The starting design is a nanobody against PurS, a subunit of phosphoribosylformylglycinamidine synthase. All structures and outcomes here are computed predictions that no measurement has confirmed.

Target sequence: MEITVNIFFKEGVLDPQGKAIQKALHSLNFHKVSEVKIAKQIKIKLDEKDKEKAKKEVIQMCEELLVNSVIEDYELVL

Starting design: QVQLVESGGGLVQPGGSLRLSCAASGFTFDSDSINTMGWFRQAPGQGLEAVAAIQLVLGSTYYADSVKGRFTISRDNSKNTLYLQMNSLRAEDTAVYYCAAQSIVSELYPSYVKYWGQGTLVTVSS

Co-folded model of the target and the binder:
Amino acid sequence: MEITVNIFFKEGVLDPQGKAIQKALHSLNFHKVSEVKIAKQIKIKLDEKDKEKAKKEVIQMCEELLVNSVIEDYELVL
Amino acid sequence: QVQLVESGGGLVQPGGSLRLSCAASGFTFDSDSINTMGWFRQAPGQGLEAVAAIQLVLGSTYYADSVKGRFTISRDNSKNTLYLQMNSLRAEDTAVYYCAAQSIVSELYPSYVKYWGQGTLVTVSS
């Protein structure tokens, strides 16, 4: 099955790429833009048919490798 | 459809205890895209405060500093129910308590809450 992980900065953590894009959008006259946030999406294909097992395994991958828990949060899309 | 129903609120004297329950339906704690559940509270005339959270797969817990050591969050997966044990209650704990569910594996943030309960009133008064 395929599980998608969305990874993004925690509330209050500076998003440098988002800030740079916001500044560029303002210079192109999109002045109503109040915030831009960038997220990563990781799509994982795993040989597992049990949804509950797959979810638990992917959460463990996030905790051990994919997500920097100091500055990032994540969600799964099954 | 997903529904969160709180219960267990009421009037209690300072130093007393209450146990709040949040019965969840329309999703299971271990098979859905909901990953964190917990409790917010709102005192009269105050903003919304995250009180306690539990990550459903990992079991990790978070508590606001104001409630650490007094409140305990827990769950019973067989009953699809979240609990908040509130001990050593104080007047400042008086608030409407809301059960919340979010997709993010994190602490609770109001902007990420997908489902809210209706709220249950806790009054701590002599």
């Amino acid at each position: 099955m395929e599980i998608t992980v969305n990874i993004f900065f925690k509330e209050g953590v500076l998003d440098p790429q988002g800030k740079a894009i916001q500044k560029a959008l303002h210079s192109l006259n999109f002045h109503k833009v109040s915030e831009v946030k960038i997220a990563k999406q990781i799509k994982i294909k795993l040989d597992e048919k049990d949804k509950e097992k797959a979810k638990k395994e992917v959460i463990q991958m996030c905790e051990e490798l994919l997500v920097n828990s100091v500055i990032e949060d994540y969600e799964l899309v099954l | 459809q997903v529904q969160l129903v709180e219960s267990g609120g009421g009037l209690v004297q300072p130093g007393g205890s209450l146990r709040l329950s949040c019965a969840a339906s329309g999703f299971t704690f271990d098979s859905d895209s909901i990953n964190t559940m917990g409790w917010f509270r709102q005192a009269p005339g105050q903003g919304l405060e995250a009180v306690a959270a539990i990550q459903l797969v990992l079991g990790s817990t978070y508590y606001a500093d104001s409630v650490k050591g007094r409140f305990t969050i827990s769950r019973d997966n067989s009953k699809n129910t979240l609990y908040l044990q509130m001990n050593s209650l104080r007047a400042e704990d008086t608030a409407v308590y809301y059960c919340a569910a979010q997709s993010i594996v994190s602490e609770l943030y109001p902007s990420y809450v997908k489902y809210w309960g209706q709220g249950t009133l806790v009054t701590v008064s002599s």

Numbering runs sequentially along each chain, without an antibody scheme. CDR1 and CDR2 sit against a target helix: binder D32, I34 and N35 hydrogen-bond to target K55, while binder V57 and L58 rest on target I59. CDR3 follows a strand, where binder V105 pairs backbones with target Y74, and also reaches target F8, E11, D73 and E75. Each candidate is built from the best design so far, called the parent.

## Candidate 1: N35Q and V57Q

With N35Q and V57Q in place, the binder is predicted to fall far short of the parent. Binder N35 hydrogen-bonds to target K55 in the parent, and binder V57 lies against target K56 and I59. The longer glutamines may fit this helix poorly, but the candidate cannot be placed reliably enough to tell.

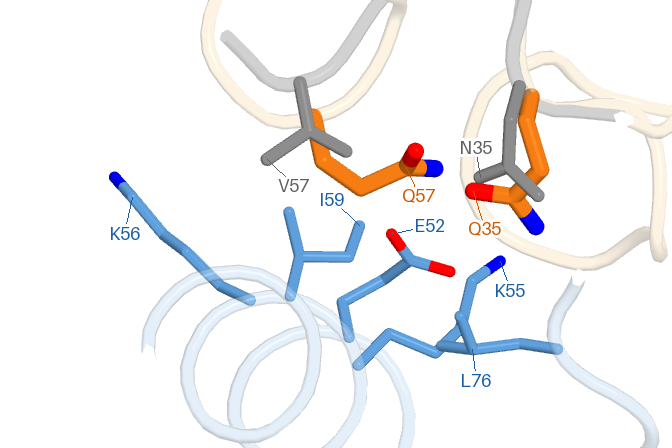
N35Q and V57Q near target K55, K56 and I59, with old side chains gray, new ones orange and target residues blue. Each close-up shows one of several predicted models, with close polar atoms joined by dashes; the description keeps to bonds found in a majority of the models.

## Candidate 2: N35Y and E107P

The candidate carrying N35Y and E107P has higher predicted affinity than the parent. Binder position 35 trades its hydrogen bond for packing against target K55, I59 and L76, a largely nonpolar surface that plausibly suits a ring. Binder D32 also gains a salt bridge to target K51. Binder P107 only grazes target D73, replacing a glutamate with no stable contact, but may stiffen the loop. Both edits carry forward, their separate contributions unknown.

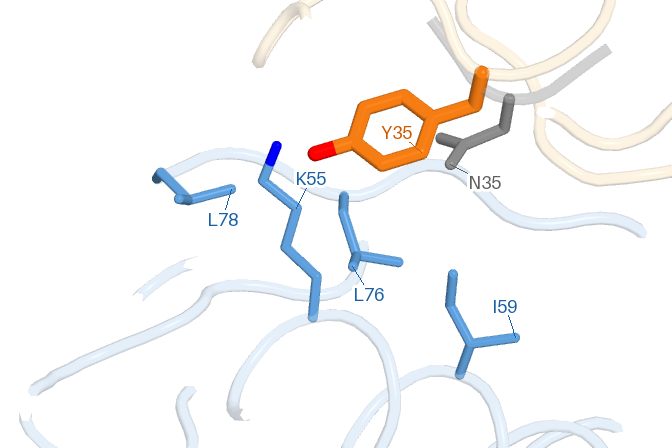
N35Y beside target K55, I59 and L76.

## Candidate 3: Q55W and V57L

Predicted affinity after Q55W and V57L stands far below the parent's. Binder Q55 scarcely reaches target I59, while binder V57 already fits against target K55, K56 and I59. Extra bulk may crowd the helix, though no dependable pose emerges to show it.

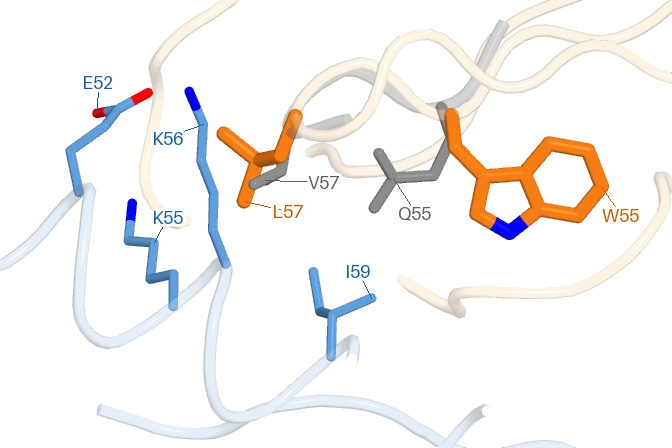
Q55W and V57L near target K55, K56 and I59.

## Candidate 4: D32W and Y35F

Modelling suggests that D32W with Y35F greatly hinders recognition of the target. Binder W32 lies against target I3, K55, L76 and L78 but gives up the aspartate's salt bridges to target K51 and K55. Binder F35 keeps the tyrosine's packing partners. The lost charge pairing is a plausible cause, although the missing hydroxyl could also matter.

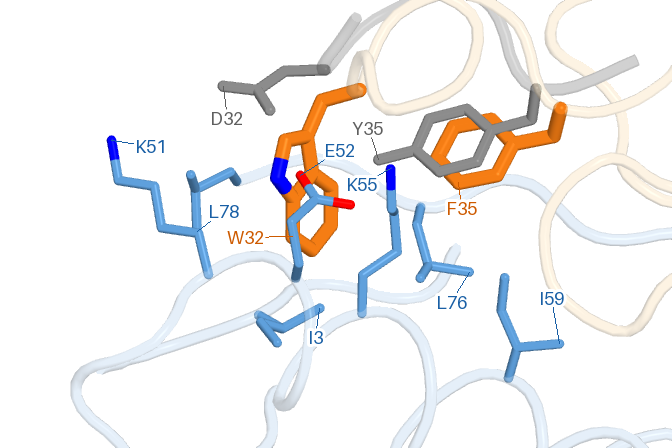
D32W and Y35F among target K51, K55, L76 and L78.

## Candidate 5: I104V

Taken on its own, I104V is predicted to favor binding. The smaller valine stays on target F8 and withdraws from target E75, while binder S106 loses its hydrogen bond and packing with target D73. These losses do not readily explain the gain. The edit carries forward.

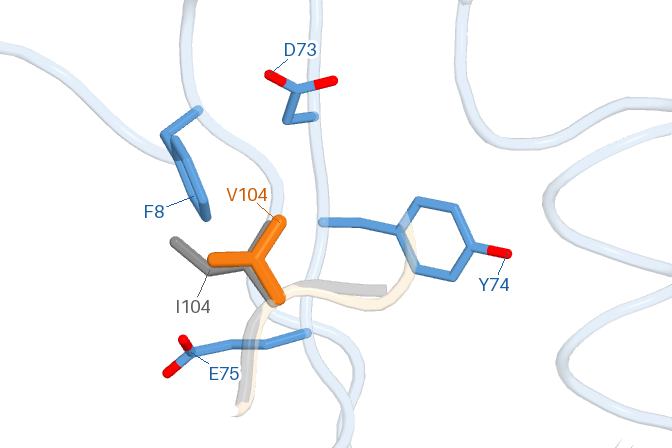
I104V near target F8, D73 and E75.

## Candidate 6: Y35N and P107E

With Y35N and P107E restoring two starting residues, the binder is expected to underperform the parent. Binder N35 regains its hydrogen bond to target K55 but lacks the ring's packing on target K55 and L76. Binder E107 finds no lasting partner, whereas proline brushes target K10 and D73. The tyrosine and proline pair thus seems to remain useful.

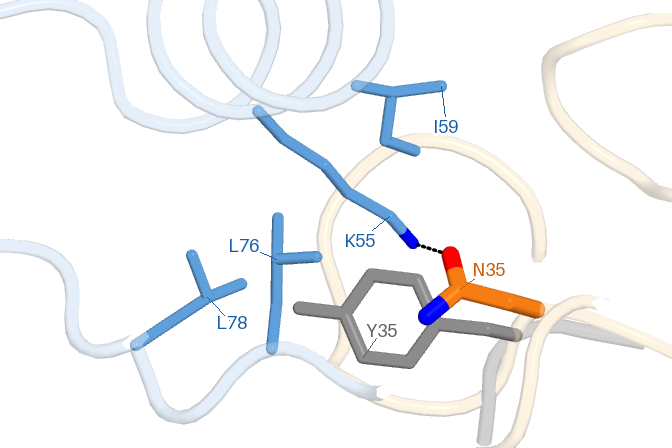
Y35N beside target K55 and L76.

## Candidate 7: S111R

The S111R candidate has lower predicted affinity than the parent. A hydrogen bond to target E11 becomes a salt bridge, but binder Y109 loses its packing on that glutamate. The long arginine may disturb its neighbor more than the charge pair repays.

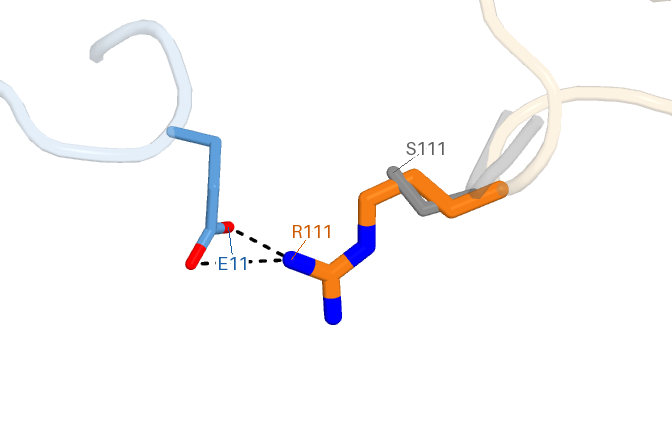
S111R beside target E11.

## Candidate 8: Y112H

Computed affinity after Y112H stands below the parent's. Histidine keeps the hydrogen bond to target D73 but loses the packing on target F8 and D73, and binder Y109 slips off target E11. The hydrogen bond alone seems unable to replace the larger ring.

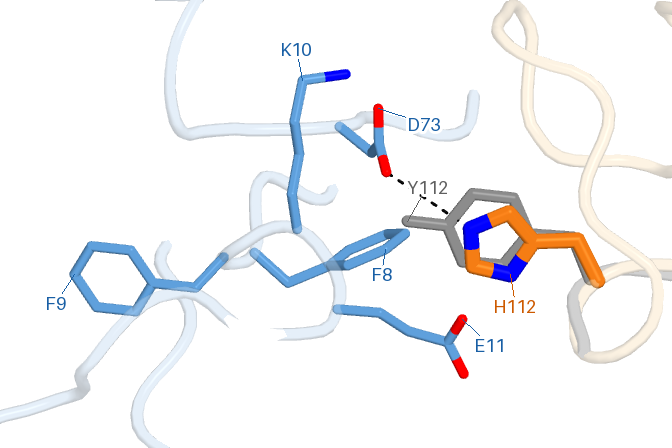
Y112H near target F8, E11 and D73.

## Candidate 9: Y35E and S111R

The model suggests that Y35E with S111R severely impairs recognition. In the parent, these positions pack against target K55 and L76 and hydrogen-bond to target E11, respectively; the candidate has no reliable placement. Since S111R alone costs less, a charge beside target L76 probably adds to the damage.

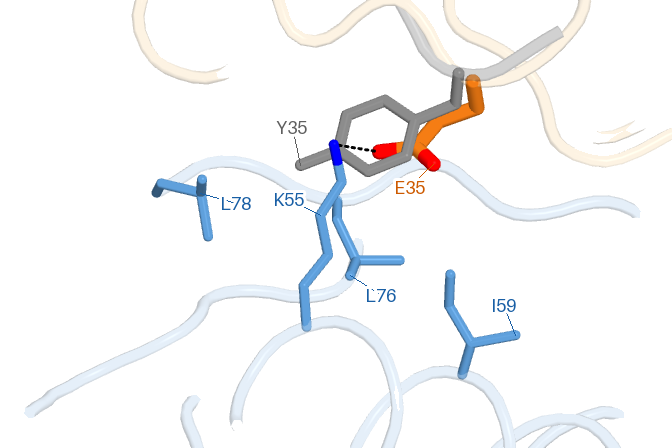
Y35E near target K55 and L76.

## Candidate 10: S106R and Y109R

Taken together, S106R and Y109R are predicted to favor binding. Binder position 106 goes from grazing target D73 to forming salt bridges with target E63 and D73, despite the like charge of target K10 nearby. Binder position 109 exchanges packing on target E11 for a salt bridge. Long, positive side chains appear to suit this acidic patch, and both edits carry forward.

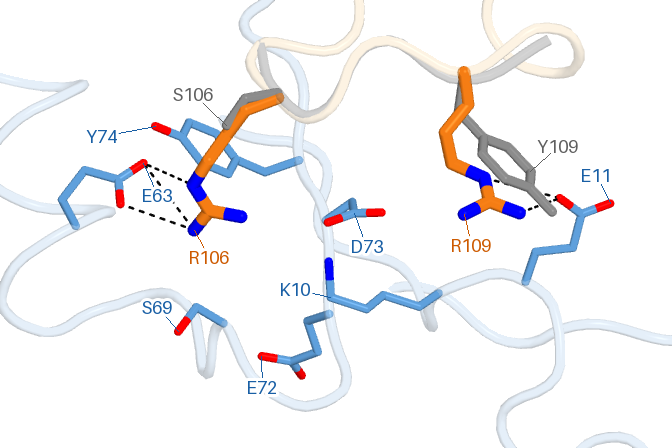
S106R and Y109R among target K10, E11, E63 and D73.

## Candidate 11: Y112S

With Y112S in place, the binder is predicted to trail the parent by a wide margin. Tyrosine rests on target F8 and hydrogen-bonds to target D73, while the serine version yields no trustworthy pose. As with histidine, lost ring packing is a likely cause.

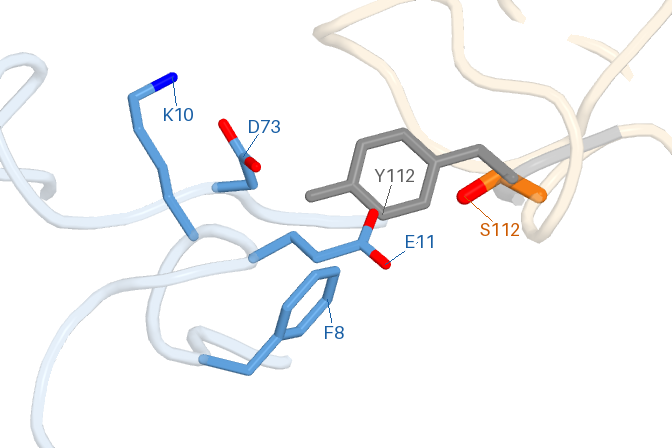
Y112S near target F8 and D73.

## Candidate 12: S31P and Y35F

The candidate combining S31P and Y35F has far lower modelled affinity than the parent. Binder P31 keeps a backbone hydrogen bond to target K55 and touches target E52, but binder F35 no longer settles on target K55 and L76. Binder D30 and D32 also lose their bonds to target K55. CDR1 seems to shift, and either edit could be responsible.

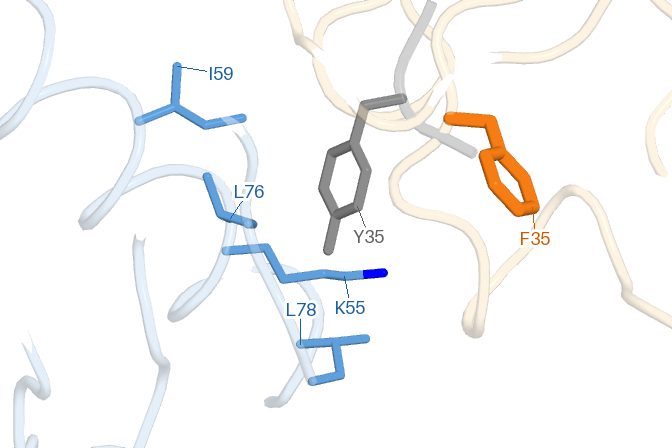
Y35F near target K55, L76 and L78.

## Candidate 13: S31Q and V57E

Expected affinity after S31Q and V57E falls far below the parent's. Binder position 31 loses its backbone hydrogen bond to target K55. Binder E57 forms a salt bridge with that lysine, but drops the valine's contact with target K56 and sits close to target E52. Repulsion there may offset the new attraction.

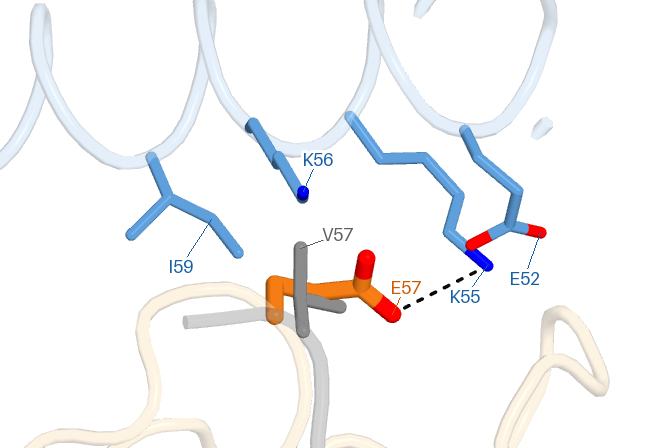
V57E among target E52, K55, K56 and I59.

## Candidate 14: R109M

Modelling suggests that R109M leaves recognition about unchanged, so the parent stays. Methionine lies against target E11 in place of the salt bridge, which implies that this charge pair is dispensable.

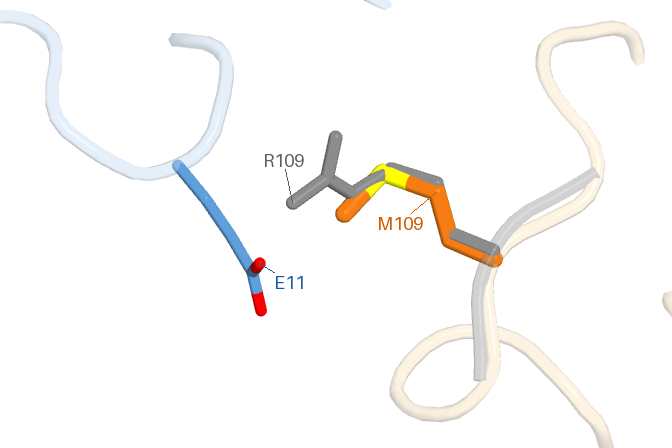
R109M beside target E11.

## Candidate 15: R109T

By itself, R109T is predicted to be roughly neutral for binding, and the parent again stays. Threonine gives up the salt bridge and only brushes target E11. That bridge may be worth little because water competes for both charges.

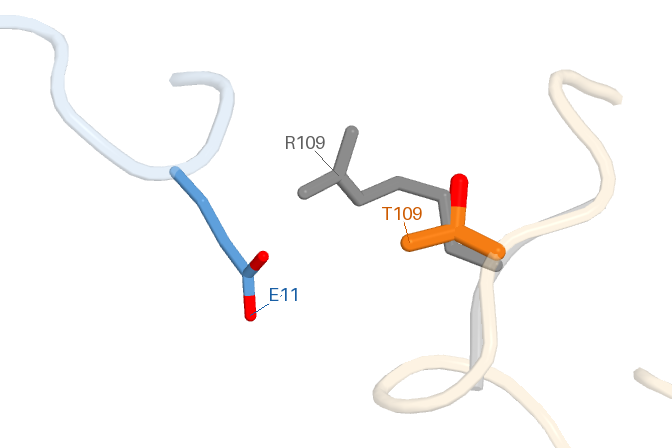
R109T beside target E11.

## Candidate 16: V104S and R109N

With V104S and R109N, the binder is predicted to do far worse than the parent. Binder S104 leaves target F8 and hydrogen-bonds to the backbone of target Y74, while binder N109 loses the salt bridge to target E11. Given the tolerance at position 109, lost nonpolar packing at 104 is the likelier cause, though neither edit is tested alone.

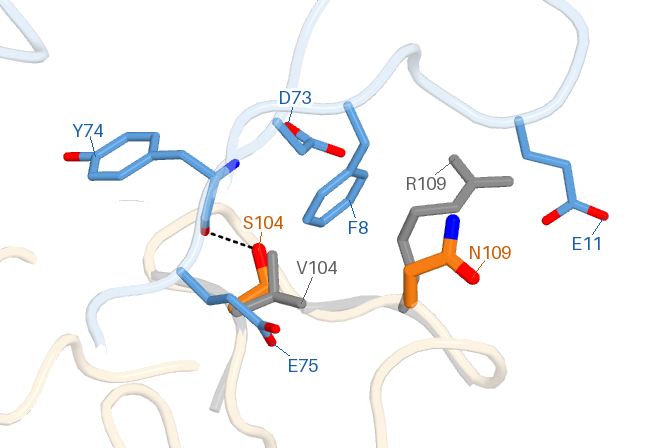
V104S and R109N near target F8, E11 and Y74.

## Candidate 17: Y35M

The Y35M candidate has lower computed affinity than the parent. Methionine still touches target K55 and L76, but binder S31 loses its backbone hydrogen bond to target K55, and binder D32 its salt bridge to target K51. A flexible chain may support CDR1 less well than tyrosine does.

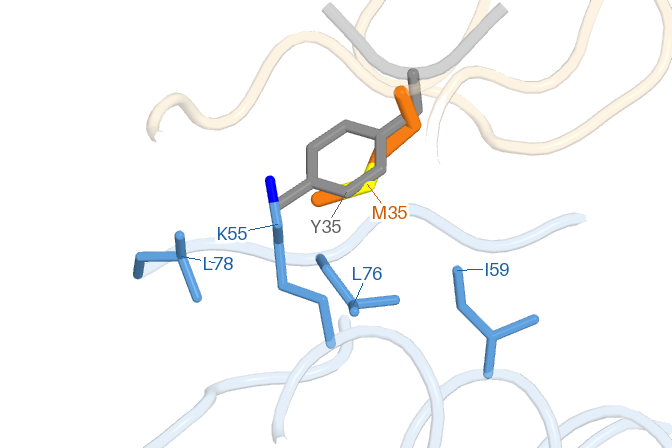
Y35M beside target K55 and L76.

## Candidate 18: D32Q and S111N

Predicted affinity after D32Q and S111N stands far below the parent's. Neutral binder Q32 keeps no stable contact, forfeiting the salt bridges to target K51 and K55. Binder N111 only skims target E11, where serine makes a hydrogen bond. Both losses may contribute.

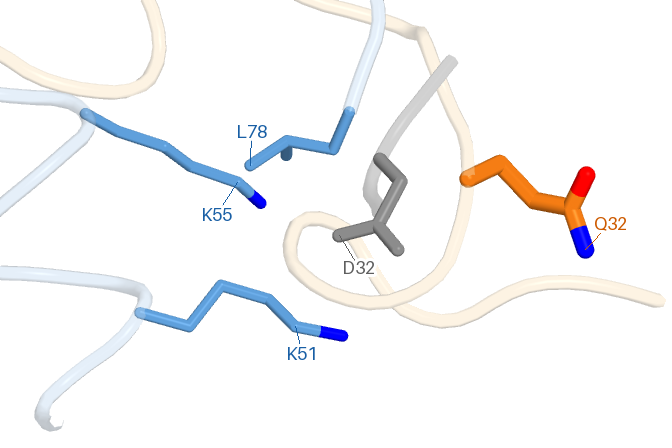
D32Q near target K51, K55 and L78.

## The final design

The best design is candidate 10, which carries N35Y, I104V, S106R, E107P and Y109R and is predicted to bind far better than the start, in a confidently modelled pose.

Final sequence: QVQLVESGGGLVQPGGSLRLSCAASGFTFDSDSIYTMGWFRQAPGQGLEAVAAIQLVLGSTYYADSVKGRFTISRDNSKNTLYLQMNSLRAEDTAVYYCAAQSVVRPLRPSYVKYWGQGTLVTVSS

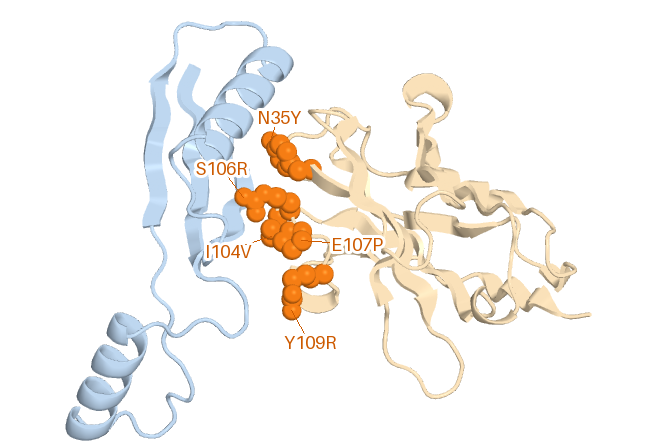
The final complex, with the target pale blue, the binder pale orange and side chains that differ from the start as orange spheres.

Along the target helix, the predictions favor an aspartate at binder position 32 to pair with target K51 and K55, a tyrosine at binder 35 over target K55 and L76, and a compact valine at binder 57 against target I59. Along the strand, where binder V105 pairs with the target backbone, they favor binder V104 and Y112 covering target F8, and a small serine at binder 111 for target E11. An arginine at binder 106 reaches target E63 and D73, although it is tested only alongside Y109R, and binder 109 accepts methionine or threonine about as well as arginine.

The predictions disfavor shrinking binder Y112, replacing binder Y35 or enlarging binder S111. Paired edits also argue, less conclusively, against altering binder S31, removing the charge of binder D32, lengthening binder V57 or making binder V104 polar. A new salt bridge offers no assured gain when it comes at the expense of existing packing.